Nanobody mutants against GTP-dependent dephospho-CoA kinase

The target was GTP-dependent dephospho-CoA kinase from Euryarchaeota: MMLRLTEETRDLFKKHIGRVIKGEIPYPYIEFKKSYKNEFIISVGDVVTKNLIRVGIKPDLIVIDGKSMRTKKEEFETEGYEEIRIKNPPGTITDELWEAMKRMKQKQKIFIEGEEDLASLPAILFAPPGALIIYGIPGEGIEIIEANENNKKIVRESIEKMEVKK

The starting nanobody, numbered sequentially along its chain, was: QLQLVESGGGLVQAGGSMRLSCAASGFGSPNFMGWHRQAPGKQRELVAKIGILLTEYDDSVKGRFTISRDNTKNTVYLQMNSLKVEDTAVYYCAAIVYLDGKKYDYWGQGTQVTVSS

In silico complex, binder last:
Amino acid sequence: MMLRLTEETRDLFKKHIGRVIKGEIPYPYIEFKKSYKNEFIISVGDVVTKNLIRVGIKPDLIVIDGKSMRTKKEEFETEGYEEIRIKNPPGTITDELWEAMKRMKQKQKIFIEGEEDLASLPAILFAPPGALIIYGIPGEGIEIIEANENNKKIVRESIEKMEVKK
Amino acid sequence: QLQLVESGGGLVQAGGSMRLSCAASGFGSPNFMGWHRQAPGKQRELVAKIGILLTEYDDSVKGRFTISRDNTKNTVYLQMNSLKVEDTAVYYCAAIVYLDGKKYDYWGQGTQVTVSS
């Protein structure tokens, strides 16, 4: 089973449901660190993951596609992370991604062949209560979503409006 | 085209039980399946629906009715217990399908449920 965006879910990320920290890198990450209390962290995106590590925060689950780190620029250190590699076409949540999130664990790296943007939905849904899902807002900063019951409810409602493909 | 085939319904005494079934066949995978009901002179109202992740009940049937889904048969069931005279209505099976990003609603023909005192 695969889920795809619909007309109702096309602009899913334009409505912010979490804490937004605006500013130029590294400012949002320094500001986030001030309030960080060792919650379980799920980072979605190469830039977010890199900058969390640079301010001394190691995410428990990393979701990346590797595109921002393929040049001579240094890759960030993910030694000790168990890597799994999955396919996730743009605008979709595949069974592979869904099942990987259901079985999430610490020190795990999910490498996405495709697009990782929708990974935040199953991440919020399956994360331990109180976990923080962190992703970038292009050109603006970061968004931090707590995996509480209210936000899990919002995610479930969004998933119900996605097209089911078999 | 999605087709909905209802079964069940009929006459039952207050306090009794009844089970409705609705089988879906055709192209597409419904996001939601469930029932609405319409009593004489009233608007059609939701009774229960079951989705990919969510189940919803009207407050008037919570604890008495149970909706379930068998995805291997594309069938939804409504177990109705502790029936009351006010549950008397035509019960319509409904489904919501997203196809090519667009939302479609489908309805069955309805089945009469009559609860006598």

All structures and outcomes here were computed, and no assay stands behind any of them.

1. Here N31G raised predicted binding. In CDR1, the asparagine had hydrogen-bonded to the backbone of target E160 and M162, whereas the glycine only grazed target V164. Losing hydrogen bonds does not explain a gain, but the side chain may have cost more in crowding or desolvation than those bonds repaid. This mutant became the incumbent.

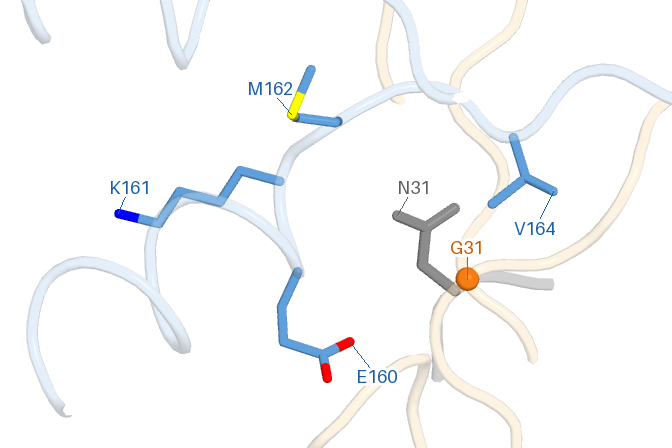
N31G beside target E160, K161, M162 and V164, with the old side chain in gray, the new one in orange and target residues in blue. Here and below, any dashes link polar atoms that lie close in one sampled model; some don't hold up in repeat predictions, and the text doesn't count them.

2. With D105L, predicted binding went down. Neither the aspartate nor the leucine at this CDR3 position made lasting contact with the target, so the contacts did not account for the loss. Trading a charge for a hydrophobic group may have affected how the loop held its shape. The incumbent kept D105.

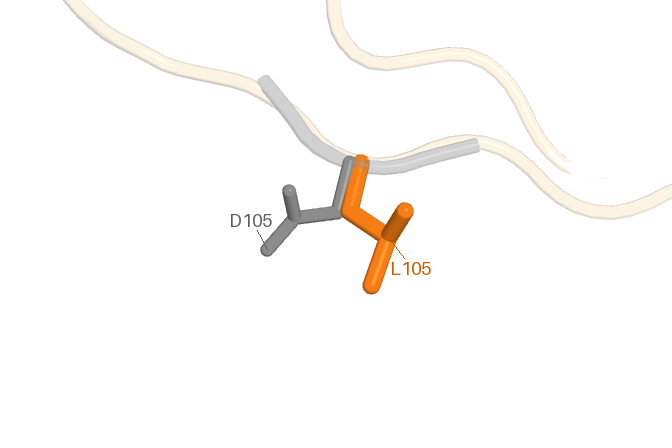
D105L on the binder, with no target residue near enough to be drawn.

3. The computed effect of I52Y was unfavorable for binding. In CDR2, the isoleucine had rested against target I159, E160 and V164, with a hydrogen bond from its backbone to E160. Tyrosine retained that bond but packed only against V164. A large, rigid ring probably fitted this patch between the target's helix and strand less well than an aliphatic chain, and the change was dropped.

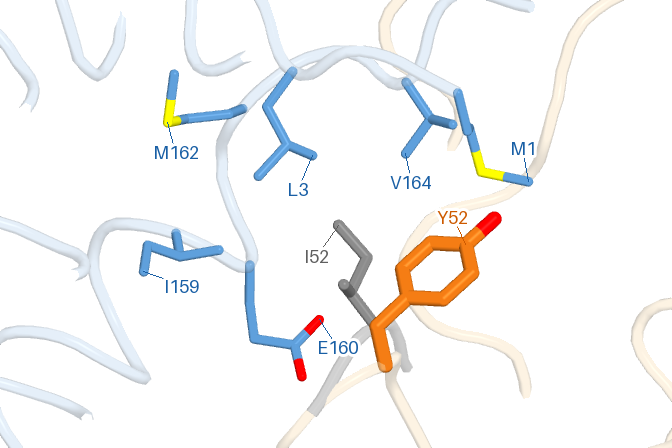
I52Y among target M1, L3, I159, E160, M162 and V164.

4. Carrying Y98H, the nanobody was predicted to bind the target less readily. The CDR3 tyrosine had lain across target T6, E8, K161, M162 and E163 and hydrogen-bonded to E8, linking segments from both ends of the target chain. Histidine still met T6, K161 and E163 but lost E8 and M162. The smaller ring apparently lacked the reach of the phenol and its hydroxyl, so the tyrosine stayed.

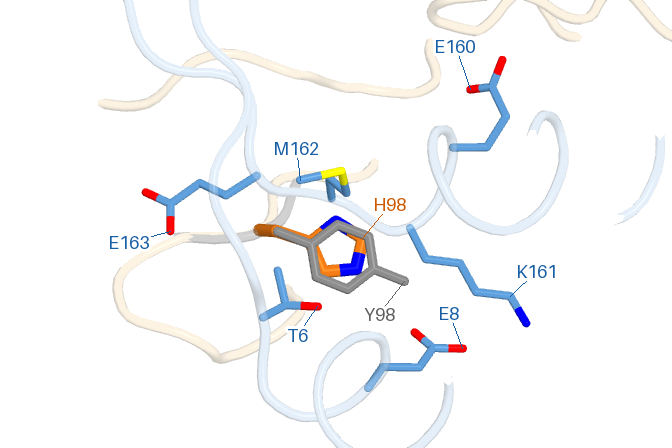
Y98H with target T6, E8 and E160 through E163.

5. D100G seemed to hurt modelled binding. The CDR3 aspartate had sat close to the like charge of target E163, and glycine removed that pairing while preserving the backbone hydrogen bond to E163. Binder S29 and N71 picked up contacts with target K166, but binder Y98 stopped packing against target E8. Added loop flexibility may have outweighed any relief from repulsion. The change was not kept.

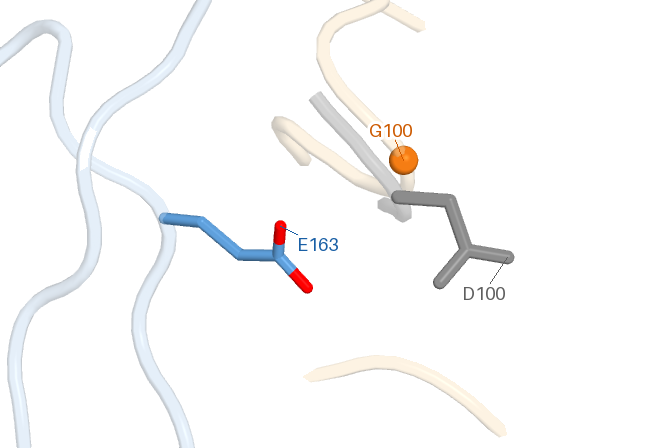
D100G next to target E163.

6. With I52K, predicted target engagement was comparable to the incumbent's. Lysine reproduced the isoleucine's contacts, reached target L3, formed a salt bridge with target E160 and hydrogen-bonded to the backbone of target E160 and M162. Elsewhere, binder D100 gained a salt bridge to target K165, while binder Y98 lost its packing against target E8. The lysine's hydrocarbon stem plausibly stood in for isoleucine, with the new polar bonds merely covering the cost of partly burying a charge. The incumbent retained I52.

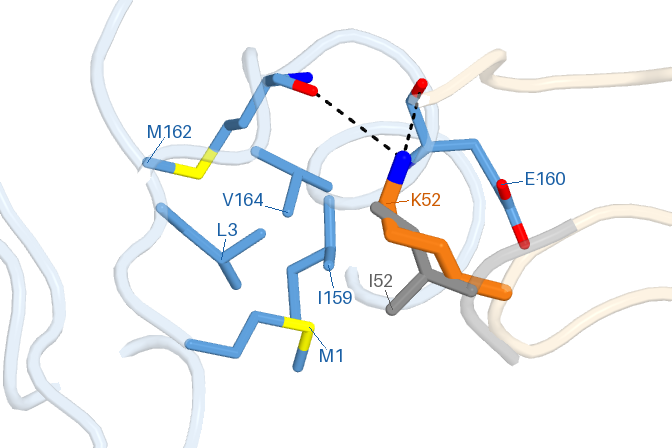
I52K among target M1, L3, I159, E160, M162 and V164.

7. Here S29T raised computed binding. Both serine and threonine at this CDR1 position leaned on target V164, a strand residue, so the partner was unchanged. Threonine's extra methyl group may have fitted the valine more snugly, or its branching may have steadied the loop, but the contacts could not settle that. The change was carried forward, making N31G/S29T the incumbent.

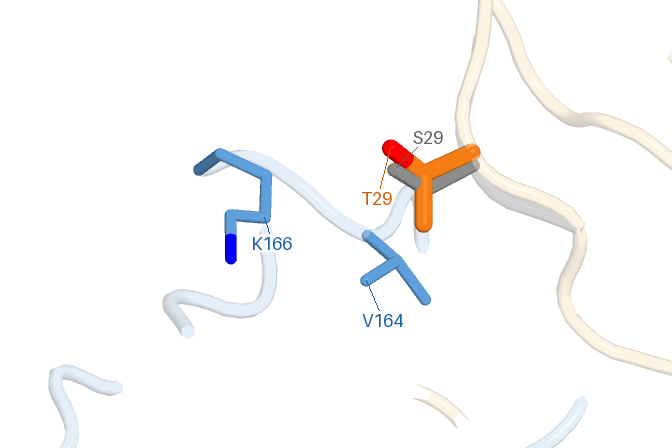
S29T near target V164 and K166.

8. With L54F, predicted binding went down sharply. The CDR2 leucine had stretched along the target helix over R156, E157 and E160. Phenylalanine held on to E160, through both packing and the backbone hydrogen bond, but let go of R156 and E157. The flat ring presumably could not settle along the hydrocarbon parts of those charged side chains as leucine had. The mutant was set aside.

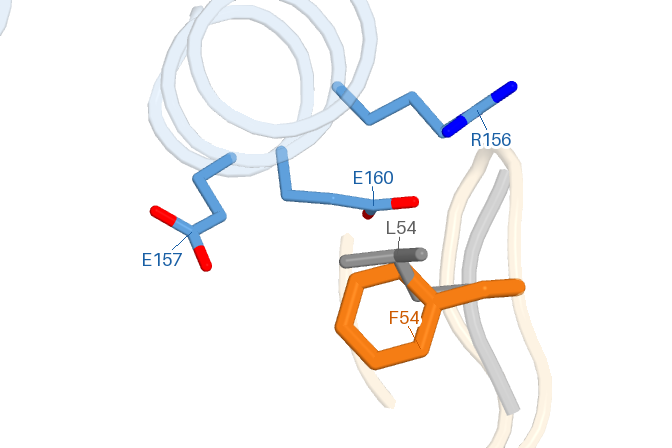
L54F against target R156, E157 and E160.

9. The modelled effect of I52V was unfavorable for binding. Valine, one carbon smaller, preserved the backbone hydrogen bond to target E160 and touched target M1, but it gave up the packing against target I159, E160 and V164. It was probably too short to span that patch, even though it shared isoleucine's branching and hydrophobicity. Isoleucine remained in place.

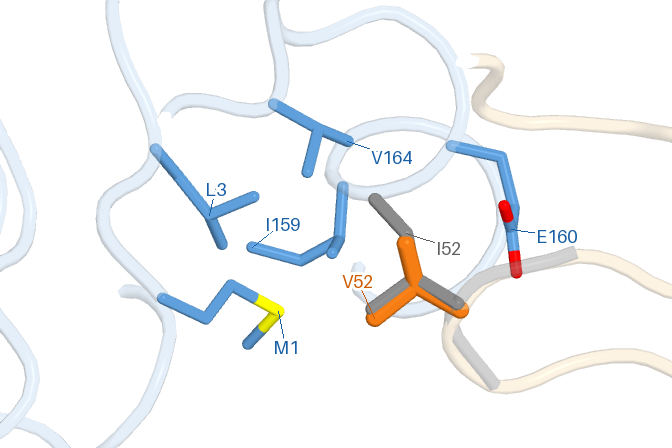
I52V with target M1, L3, I159, E160 and V164.

10. Carrying I52L, the nanobody was expected to bind the target much as before. Leucine maintained the backbone bond to target E160 and the contact with target V164, while losing the packing against I159 and E160. Tyrosine had shown the same pattern and fared worse, so contacts alone did not separate them. A non-aromatic chain of sufficient length may have been what mattered. The incumbent was unchanged.

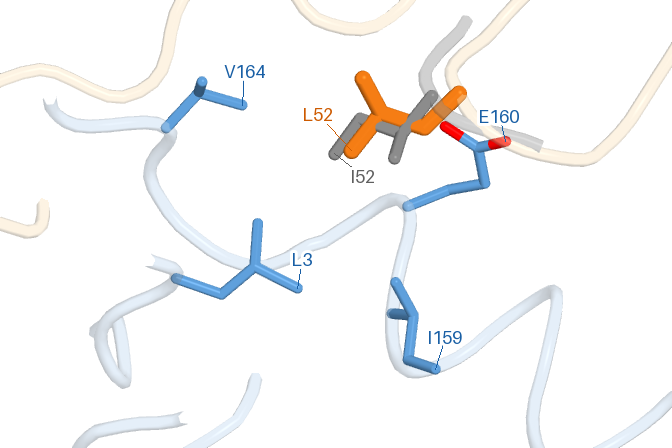
I52L with target L3, I159, E160 and V164.

11. G51K seemed to hurt predicted binding badly. The CDR2 glycine had only brushed target E160, and with lysine there the nanobody could not be placed reliably on the target, leaving no new contacts to interpret. One possibility is that a long side chain had no room beside binder residues 52 to 54, whose backbone gripped E160. Another is that the loop needed a conformation favored by glycine. The binder kept G51.

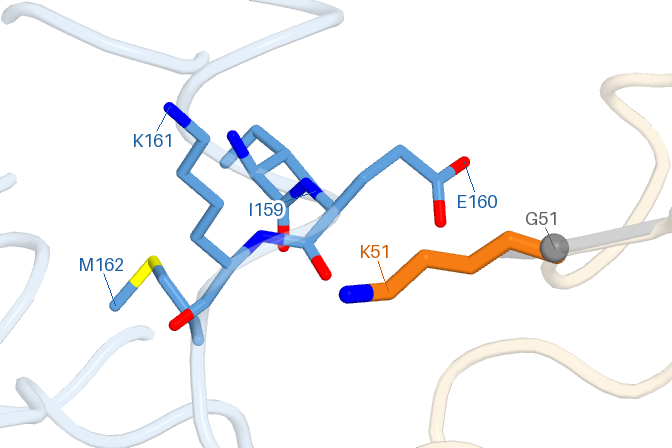
G51K laid onto the earlier design's pose, beside target I159, E160, K161 and M162.

12. With L54E, computed target engagement was greatly reduced relative to the incumbent. Glutamate still lay against target R156 and formed a salt bridge with it, but it lost the packing on target E157 and E160 and brought a negative charge close to E160. Binder G101 also lost its backbone hydrogen bond to target E163. Repulsion and poorer coverage of the helix likely outweighed the new ion pair, and the change was discarded.

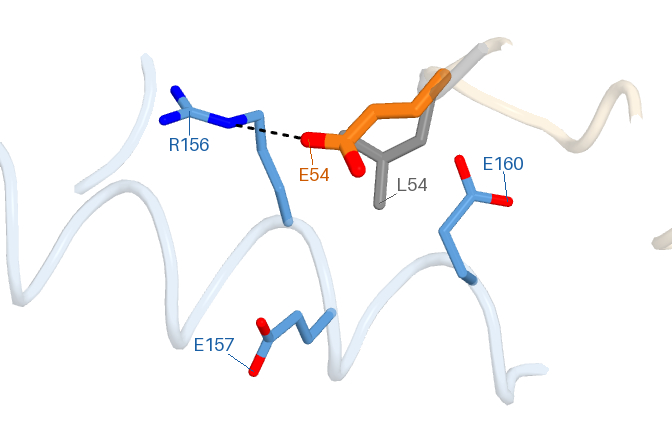
L54E against target R156, E157 and E160.

13. Here L53F lowered predicted binding by a wide margin. The CDR2 leucine had nestled among target W98, R156 and I159. Phenylalanine met all of these and reached target L125 too, yet binder I52 came away from target I159 and V164, and binder Y98 from target M162. The larger ring may have overfilled this mostly hydrophobic pocket and propped other parts of the interface apart. Leucine was retained.

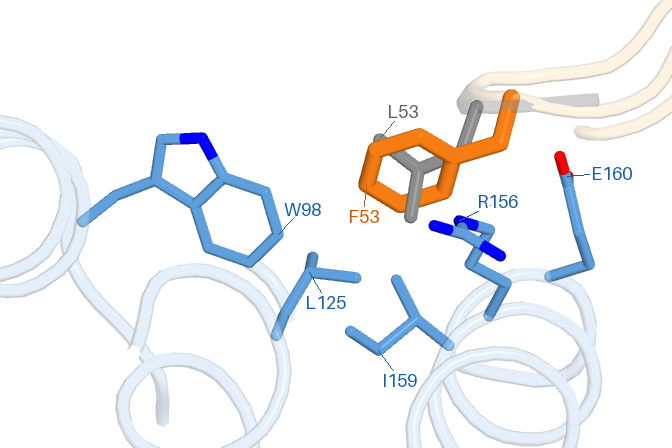
L53F among target W98, L125, R156, I159 and E160.

14. With L54T, modelled binding went down. Threonine added a side-chain hydrogen bond to target E160 but no longer covered target R156 or E157. In CDR3, binder Y98 lost target M162, and binder G101 lost its hydrogen bonds to target E7 and E163. The penalty was milder than for phenylalanine or glutamate, but it again suggested that leucine's fit along the helix was worth more than an extra polar bond. The change was dropped.

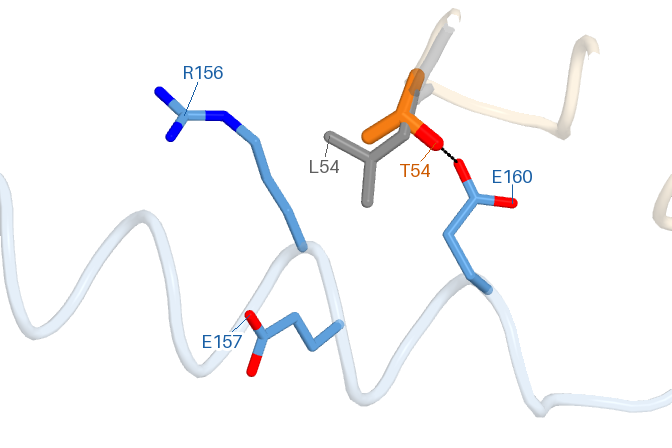
L54T against target R156, E157 and E160.

15. The predicted effect of L99S was unfavorable for binding. Both side chains at this CDR3 position made only glancing contact with target E163, although the neighboring binder Y98 lost its contact with target M162. The leucine may have worked indirectly, supporting the loop that presented the tyrosine. It stayed in the incumbent.

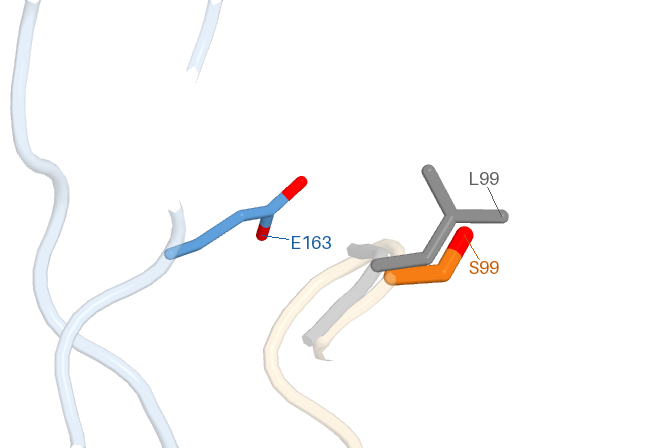
L99S next to target E163.

16. F32N seemed not to matter for computed binding. The CDR1 phenylalanine had pressed against target E160, and asparagine scarcely reached it. That contact apparently contributed little, perhaps because CDR2 already held E160 closely. With no clear gain, the change was not adopted.

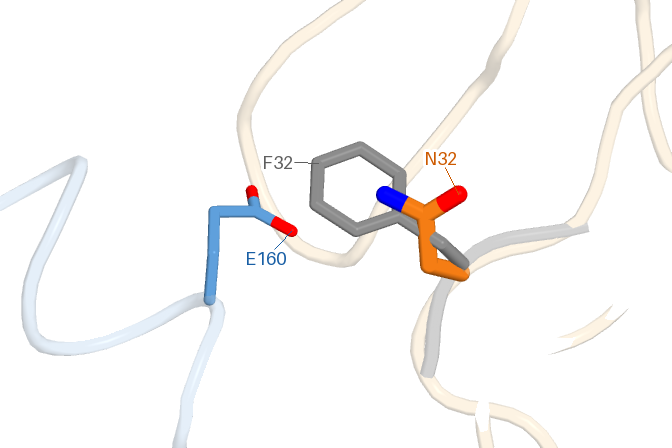
F32N next to target E160.

The best design overall was S29T/N31G. It was predicted to bind far better than the starting nanobody, with moderate confidence in the modelled interface.

Its sequence was: QLQLVESGGGLVQAGGSMRLSCAASGFGTPGFMGWHRQAPGKQRELVAKIGILLTEYDDSVKGRFTISRDNTKNTVYLQMNSLKVEDTAVYYCAAIVYLDGKKYDYWGQGTQVTVSS

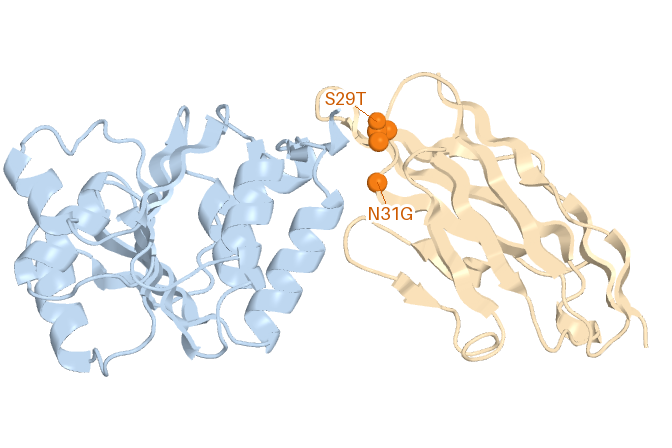
The whole final complex, with the target in pale blue, the binder in pale orange and the changed residues T29 and G31 as orange spheres.

For this target, the predictions favored a CDR2 whose backbone at positions 52 to 54 hydrogen-bonded to target E160 while aliphatic side chains covered the surface around it. Leucine was preferred at binder position 53, in the pocket by target W98, R156 and I159, and at position 54, along target R156, E157 and E160. Binder position 52 was more tolerant: isoleucine, leucine and lysine did about equally well, while the shorter valine and the aromatic tyrosine fell behind. Glycine was strongly preferred to lysine at position 51.

In CDR3, the predictions favored tyrosine at 98 to bridge target T6 and E8 with target K161 to E163, alongside backbone hydrogen bonds from binder D100 and G101 to target E163 and from G101 to target E7. Binder L99 and D105 were worth keeping despite little or no direct contact. In CDR1, they favored threonine at 29 against target V164 and glycine at 31, while position 32 accepted either phenylalanine or asparagine.

The changes to avoid, by these predictions, were aromatic rings at binder positions 52 to 54, an acidic or small polar residue at 54, a long side chain at 51, a shorter ring at 98 and glycine at 100. New salt bridges and hydrogen bonds in CDR2 brought no predicted gain, so preserving the loop's close fit looked like the better priority.